# Varying a minibinder against a Serendipita indica DUF4148 protein

The target is the DUF4148 domain-containing protein from Serendipita indica.

Target sequence: MRVGFYALLFASAALLASTAPLPNPPMTPAQHYAQAIHHEGLARHHTTVAEDHRQTANLHDNRIKAAKARYNAGLDPNGLTSAQKHQIERDHHLSLAAQAERHAATHNREAAYHRLHSQTPAPGTKRSIDELD

Starting minibinder: MKNFSPQEREGIEMVLKNADLSDDFKEAVSLAASEIEKGNADSEEFKKYLEKAKKLAEKSGNPVESGIYDEIVELAKRQ

Predicted complex (target, then binder):
Amino acid sequence: MRVGFYALLFASAALLASTAPLPNPPMTPAQHYAQAIHHEGLARHHTTVAEDHRQTANLHDNRIKAAKARYNAGLDPNGLTSAQKHQIERDHHLSLAAQAERHAATHNREAAYHRLHSQTPAPGTKRSIDELD
Amino acid sequence: MKNFSPQEREGIEMVLKNADLSDDFKEAVSLAASEIEKGNADSEEFKKYLEKAKKLAEKSGNPVESGIYDEIVELAKRQ
Repeated sequence: MRVGFYALLFASAALLASTAPLPNPPMTPAQHYAQAIHHEGLARHHTTVAEDHRQTANLHDNRIKAAKARYNAGLDPNGLTSAQKHQIERDHHLSLAAQAERHAATHNREAAYHRLHSQTPAPGTKRSIDELD
Repeated sequence: MKNFSPQEREGIEMVLKNADLSDDFKEAVSLAASEIEKGNADSEEFKKYLEKAKKLAEKSGNPVESGIYDEIVELAKRQ
């Protein structure tokens, strides 16, 4: 009964046309620019979050090394247990940094798309934009 | 030479109107942008407005405010 589905879709389309607004117009170059700024701000935020996590992970990495050194020198019999606890914290912060970096990359891709389209002239404008250079 | 493209000028106005931003931040950015448009990106007034916007964005922790601030800095460099 695939033919009946097409007839149903045709009738539904007629009803939607009576109740639905026209599709939104394409985004303007200025709207693209505004979206690019928005996404760039979010990307920068997530980059900062990632950098903070990597800095914290590096502090834990230094503490791993120090705890192992104390154990090896006979100065702390618990040094390997301490190093293991710091390794867990380091790996946790590295995981959070990687997540934030993925969010920043997503926002940077969105921003690049919007930056490109913020430079596109409106349809029907003159083709001599390159002559301004 | 113009300091803003038409798209950049309109887009900044859209961001300031539509984003969830503090009124003080909006004012500081609007004044800084006005100085750029006048060609005064090296003026003491511009530096004052830009520093106010920077501090407000840092205080709020709002990443959109920080992004707008960075864009104003980049536009000022085209002077």

All structures and binding outcomes here are computational predictions, and none has been measured.

## Binder helices and the loop at position 19

The first variant combined M14F in binder helix 1 with G67A and D70M in helix 4, and it ranked worse than the starting design. Neither sequence could be placed on the target with confidence, so there were no dependable contacts to explain the difference.

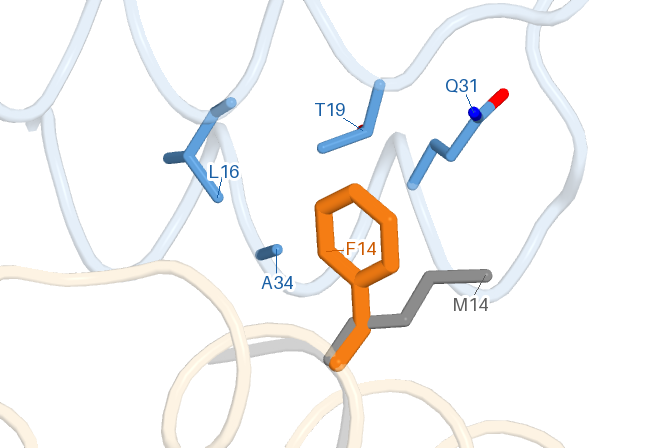
M14F near target L16, T19, Q31 and A34, with the old binder overlaid on the new pose, the old side chain gray, the new one orange and target residues blue. Throughout, dashed lines are the polar contacts of just the one model drawn; the description keeps to bonds found in a majority of the models.

Q7M and I12V in helix 1, together with P63Q in helix 4, also ranked worse. The binder's placement remained uncertain, and the starting design was kept.

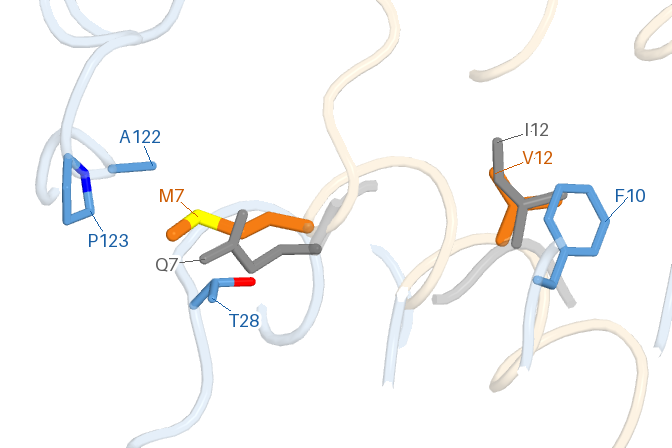
Q7M and I12V near target F10, T28, A122 and P123, with the old binder overlaid on the new pose.

With A19F in a loop, A33V in helix 2 and V64T in helix 4, the binder was far more likely to bind, by the model. A well-defined pose emerged in which binder F19 and T64 both lay against target H38, and T64 hydrogen-bonded to it. Binder V33 made no consistent contact. An aromatic ring offers histidine more surface than alanine does, and threonine adds a hydroxyl while keeping roughly valine's shape. Both plausibly helped, though their effects were not separated. All three substitutions were carried forward.

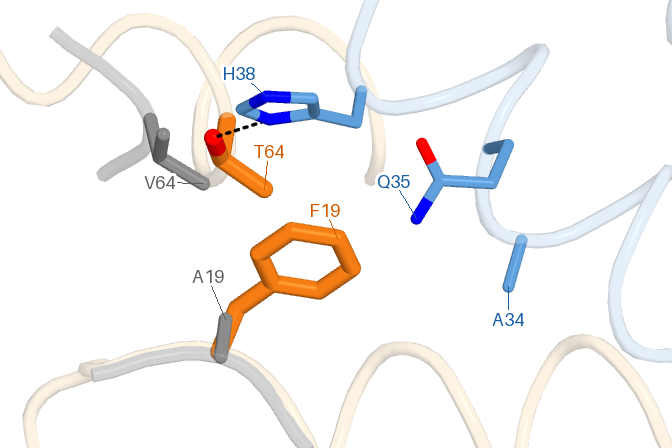
V64T and A19F beside target A34, Q35 and H38.

## Helix 4 and target Y33, R44 and H45

The next variant, I12L in helix 1 with E71K and L75D in helix 4, ranked far worse than the best design so far and had no reliable pose. Binder I12 and L75 had only grazed target Y33. Binder E71 had hydrogen-bonded to Y33, rested against Y33 and I37, and formed a salt bridge with target R115, despite the like charge of target E40 nearby. Lysine would face R115 with a positive charge, a possible cause, although aspartate also brought a charge to the previously nonpolar position 75.

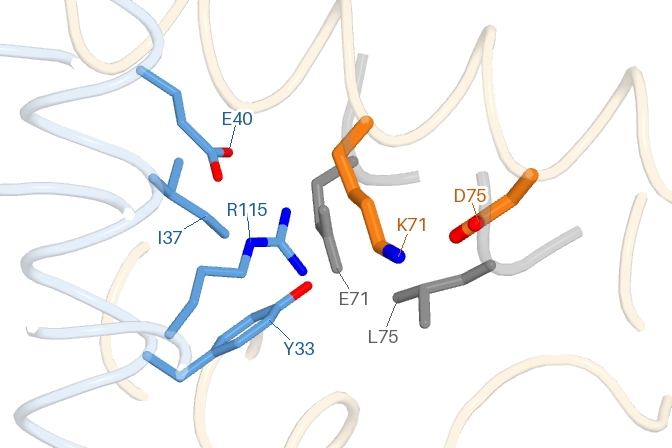
E71K and L75D with target Y33, I37, E40 and R115.

F19A in the loop, combined with D70K and R78S in helix 4, made binding far less likely, by the model. The pose again became uncertain. The variant removed the ring beside target H38, reversed the charge that had paired with target R44, and shortened an arginine that had lain against target P121 and the like-charged R127. Any of these could have contributed.

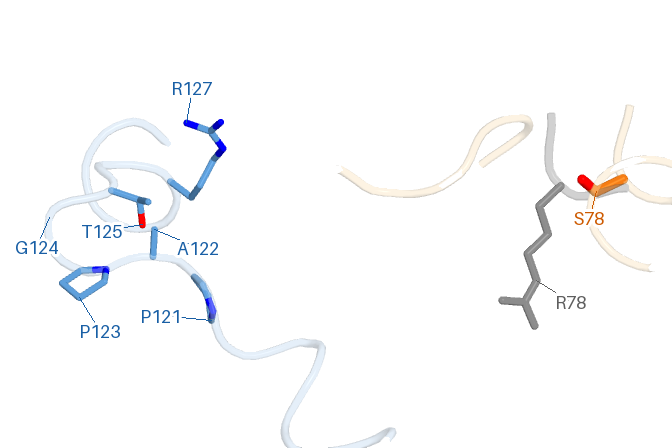
R78S beside the target stretch from P121 to T125, and R127.

P63L alone, in helix 4, ranked far worse. The proline had nestled against target L42 and H45, whereas the leucine variant could not be docked confidently. Since both residues are nonpolar, the site probably depends on proline's compact ring or its restraint of the backbone.

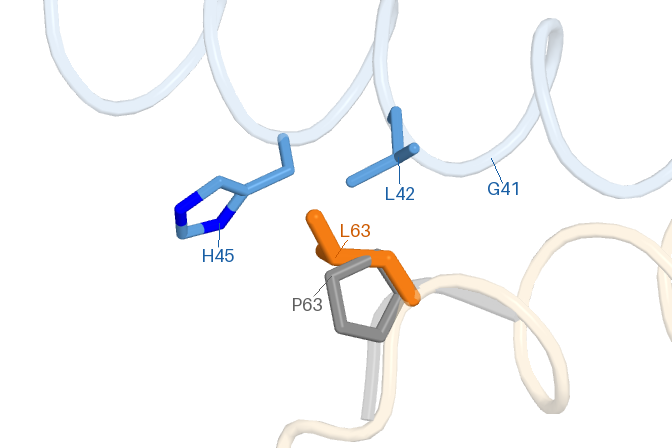
P63L near target G41, L42 and H45, with the variant overlaid on the earlier design's pose.

Another single substitution in helix 4, L75Y, was far less likely to bind, by the model. Leucine had brushed target Y33, but tyrosine found no lasting partner. Elsewhere, binder E8 lost its salt bridge with target R127, and binder I68 and E74 lost contact with target I37 and P123, respectively. The larger ring may have disturbed the binder's own packing and shifted its binding face.

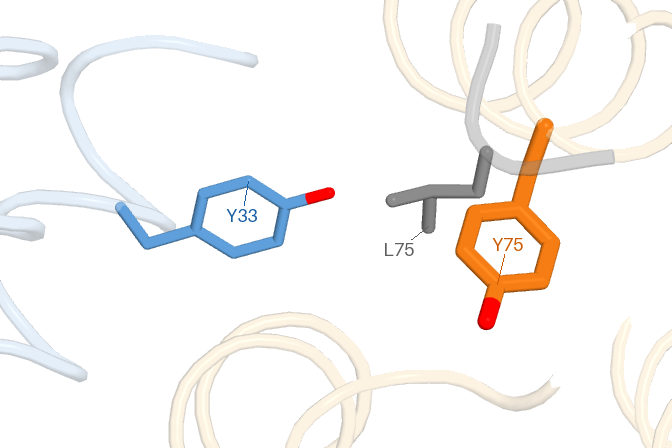
L75Y near target Y33.

## Helix 1 near target A30, and the acidic residues of helix 4

M14L in helix 1 ranked better and became the best design so far. Leucine sat against target A30 and Q31, just as methionine had, while binder E8 and R78 lost their contacts with target R127. These changes do not clearly explain the gain. Leucine is less flexible and may fit this surface at a lower entropic cost, and losing R127 also relieved a possible repulsion with R78.

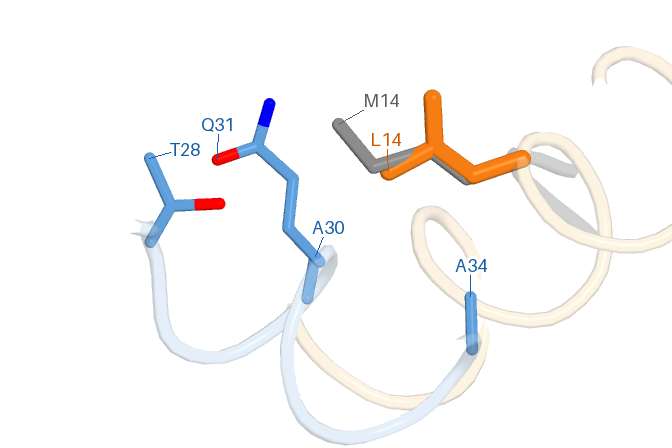
M14L with target T28, A30, Q31 and A34.

Pairing D70S with E71K in helix 4 gave a variant that ranked far worse. Binder S70 still touched target R44, but without the salt bridge. K71 stayed against target Y33 and I37 but lost the hydrogen bond to Y33 and the salt bridge with R115, and binder T64 no longer packed against target H38. Keeping surface contact was apparently not enough once both negative charges were gone.

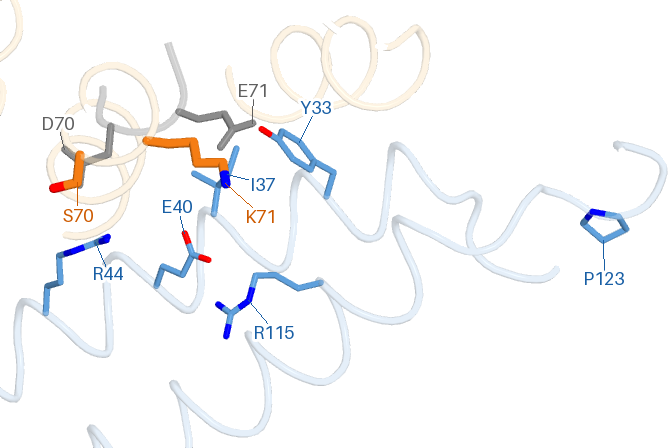
E71K and D70S with target Y33, I37, E40, R44, R115 and P123.

By the model, G11I in helix 1 with L75I in helix 4 was far less likely to bind. No trustworthy pose remained. Binder L75 had been at the fringe of target Y33, while G11 had lightly touched target A30, Y33 and A34. Glycine lets helices approach closely, so a branched side chain here may have held them apart.

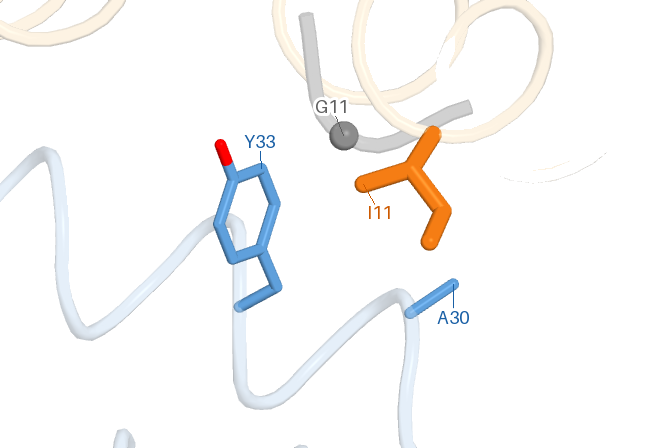
G11I beside target A30 and Y33.

A variant carrying Q7F in helix 1 and G67A and E74H in helix 4 ranked far worse. Binder F7 kept glutamine's contact with target P29, and H74 reached target P123, where glutamate had no steady partner. G67 had skimmed target I37, G41 and R44, whereas A67 pressed on I37. Binder P63 traded target L42 for G41, and binder T64 and I68 lost their packing on H38 and I37. The added methyl group may have displaced helix 4, but it was not tested alone.

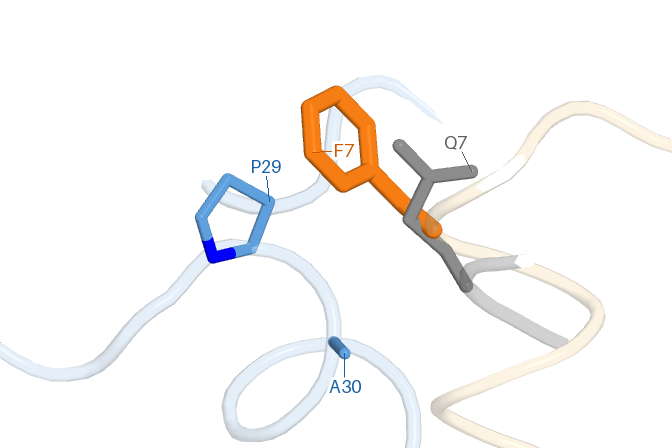
Q7F beside target P29 and A30.

E8Q in helix 1, with P63E and E71Q in helix 4, likewise ranked far worse, leaving the pose unresolved. Binder E8 had rested on target Y33, and P63 on L42 and H45. Glutamine at 71 preserves glutamate's size but cannot form its salt bridge with target R115. That loss may have mattered, though replacing the proline could have been enough.

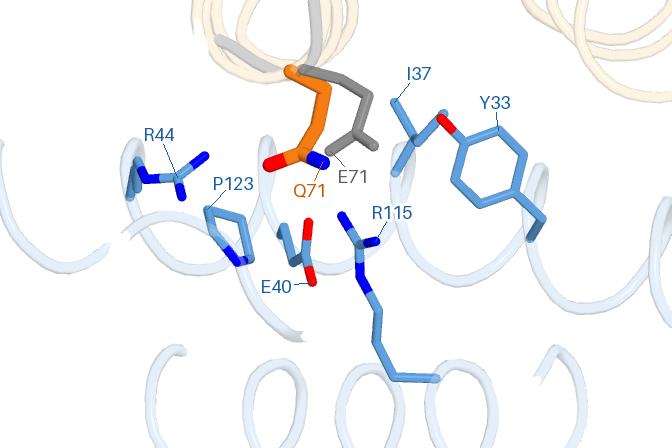
E71Q among target Y33, I37, E40, R44, R115 and P123, with the variant overlaid on the earlier design's pose.

## Side chains around target I37

I12L in helix 1, with I68L and D70S in helix 4, left the ranking about the same, and the variant was not adopted. Binder L12 made fuller contact with target Y33, L68 kept the contact with I37, and P63 added one with G41. S70 replaced the salt bridge to target R44 with a hydrogen bond. A neutral polar group could therefore serve at 70 in this combination, suggesting that E71K was the costlier half of the earlier D70S and E71K pair.

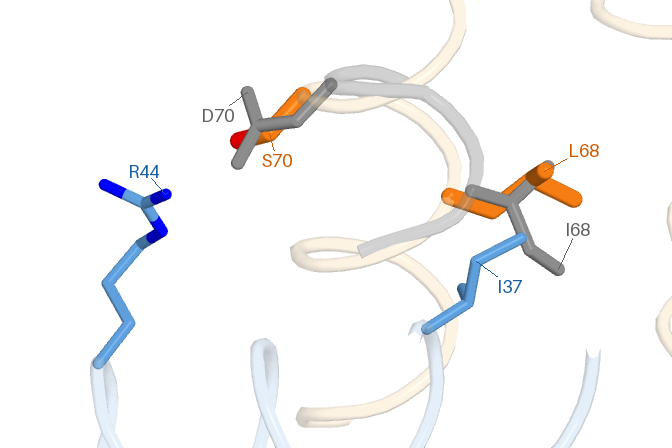
D70S and I68L with target I37 and R44.

Three helix 4 substitutions, P63I, I68L and E71W, made the binder far less likely to bind, by the model. Its position on the target was no longer clear. I68L had just been tolerated, so the likelier causes were losing the proline beside target L42 and H45 and putting a bulky, uncharged ring where glutamate had met target R115.

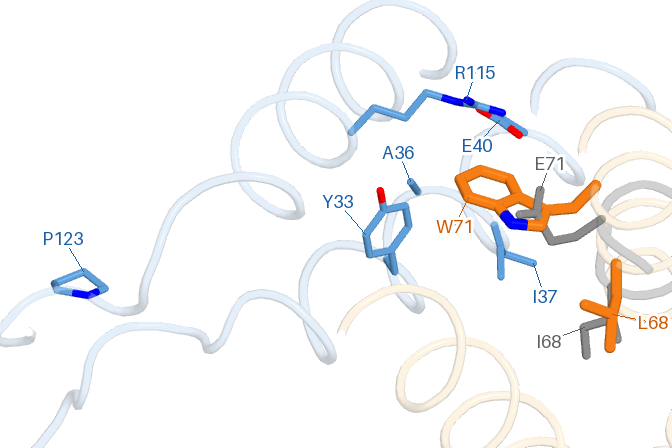
E71W and I68L with target Y33, A36, I37, E40, R115 and P123.

Q7M in helix 1 with E71F in helix 4 ranked worse. Binder M7 extended its contact from target P29 to A30, Y33 and S118. F71 still lay against Y33 and I37 but lost glutamate's hydrogen bond and salt bridge. Binder T64 also parted from target H38, and I68 from I37. The extra nonpolar contact seemingly could not repay the lost polar interactions.

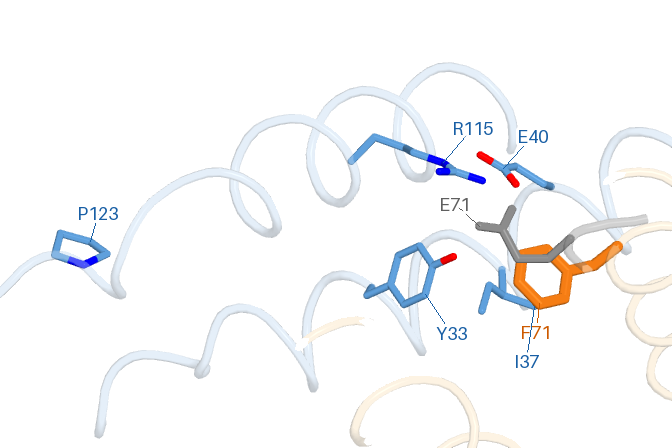
E71F with target Y33, I37, E40, R115 and P123.

V15L in helix 1 with L75I in helix 4 ranked better, and both substitutions were kept. Binder L15 met target A34 and I37, as valine had, and I75 remained at the edge of Y33, while binder I68 lost contact with I37. The longer leucine may fill that nonpolar patch more fully, but the contacts do not settle which substitution helped. That L75I was tolerated here points to G11I as the problem in their earlier pairing.

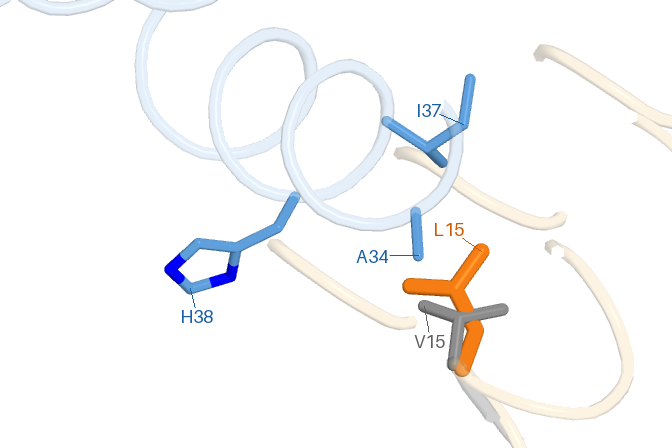
V15L beside target A34, I37 and H38.

## The interface as a whole

This last variant was the best overall, carrying M14L, V15L, A19F, A33V, V64T and L75I. It ranked far better than the starting design and had a confidently predicted interface.

Final minibinder: MKNFSPQEREGIELLLKNFDLSDDFKEAVSLAVSEIEKGNADSEEFKKYLEKAKKLAEKSGNPTESGIYDEIVEIAKRQ

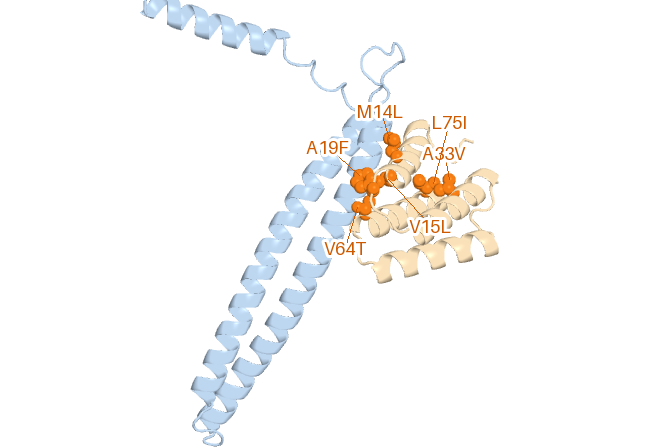
The final complex, with the target pale blue, the binder pale orange and side chains that differ from the start as orange spheres.

The predictions favor a binder that lays helices 1 and 4 along the target's helical surface from P29 to H45. On helix 1, they favor leucines at 14 and 15 against target A30, Q31, A34 and I37, with binder Q7, E8 and E10 contacting P29, Y33 and A30, respectively. Target H38 appears best served by an aromatic ring at binder position 19 together with a hydrogen-bonding threonine at 64.

On helix 4, they favor proline at 63 against target L42 and H45, and glutamate at 71 to reach both Y33 and R115. Every variant replacing either residue ranked worse, although only P63L was tested alone. Position 70 appears to need a polar partner for target R44, either aspartate or possibly serine. The results argue against tyrosine at 75, where leucine or isoleucine fits. More tentatively, they argue against positive charges facing R44 and R115, and against enlarging binder G11 or G67, where the two proteins approach closely.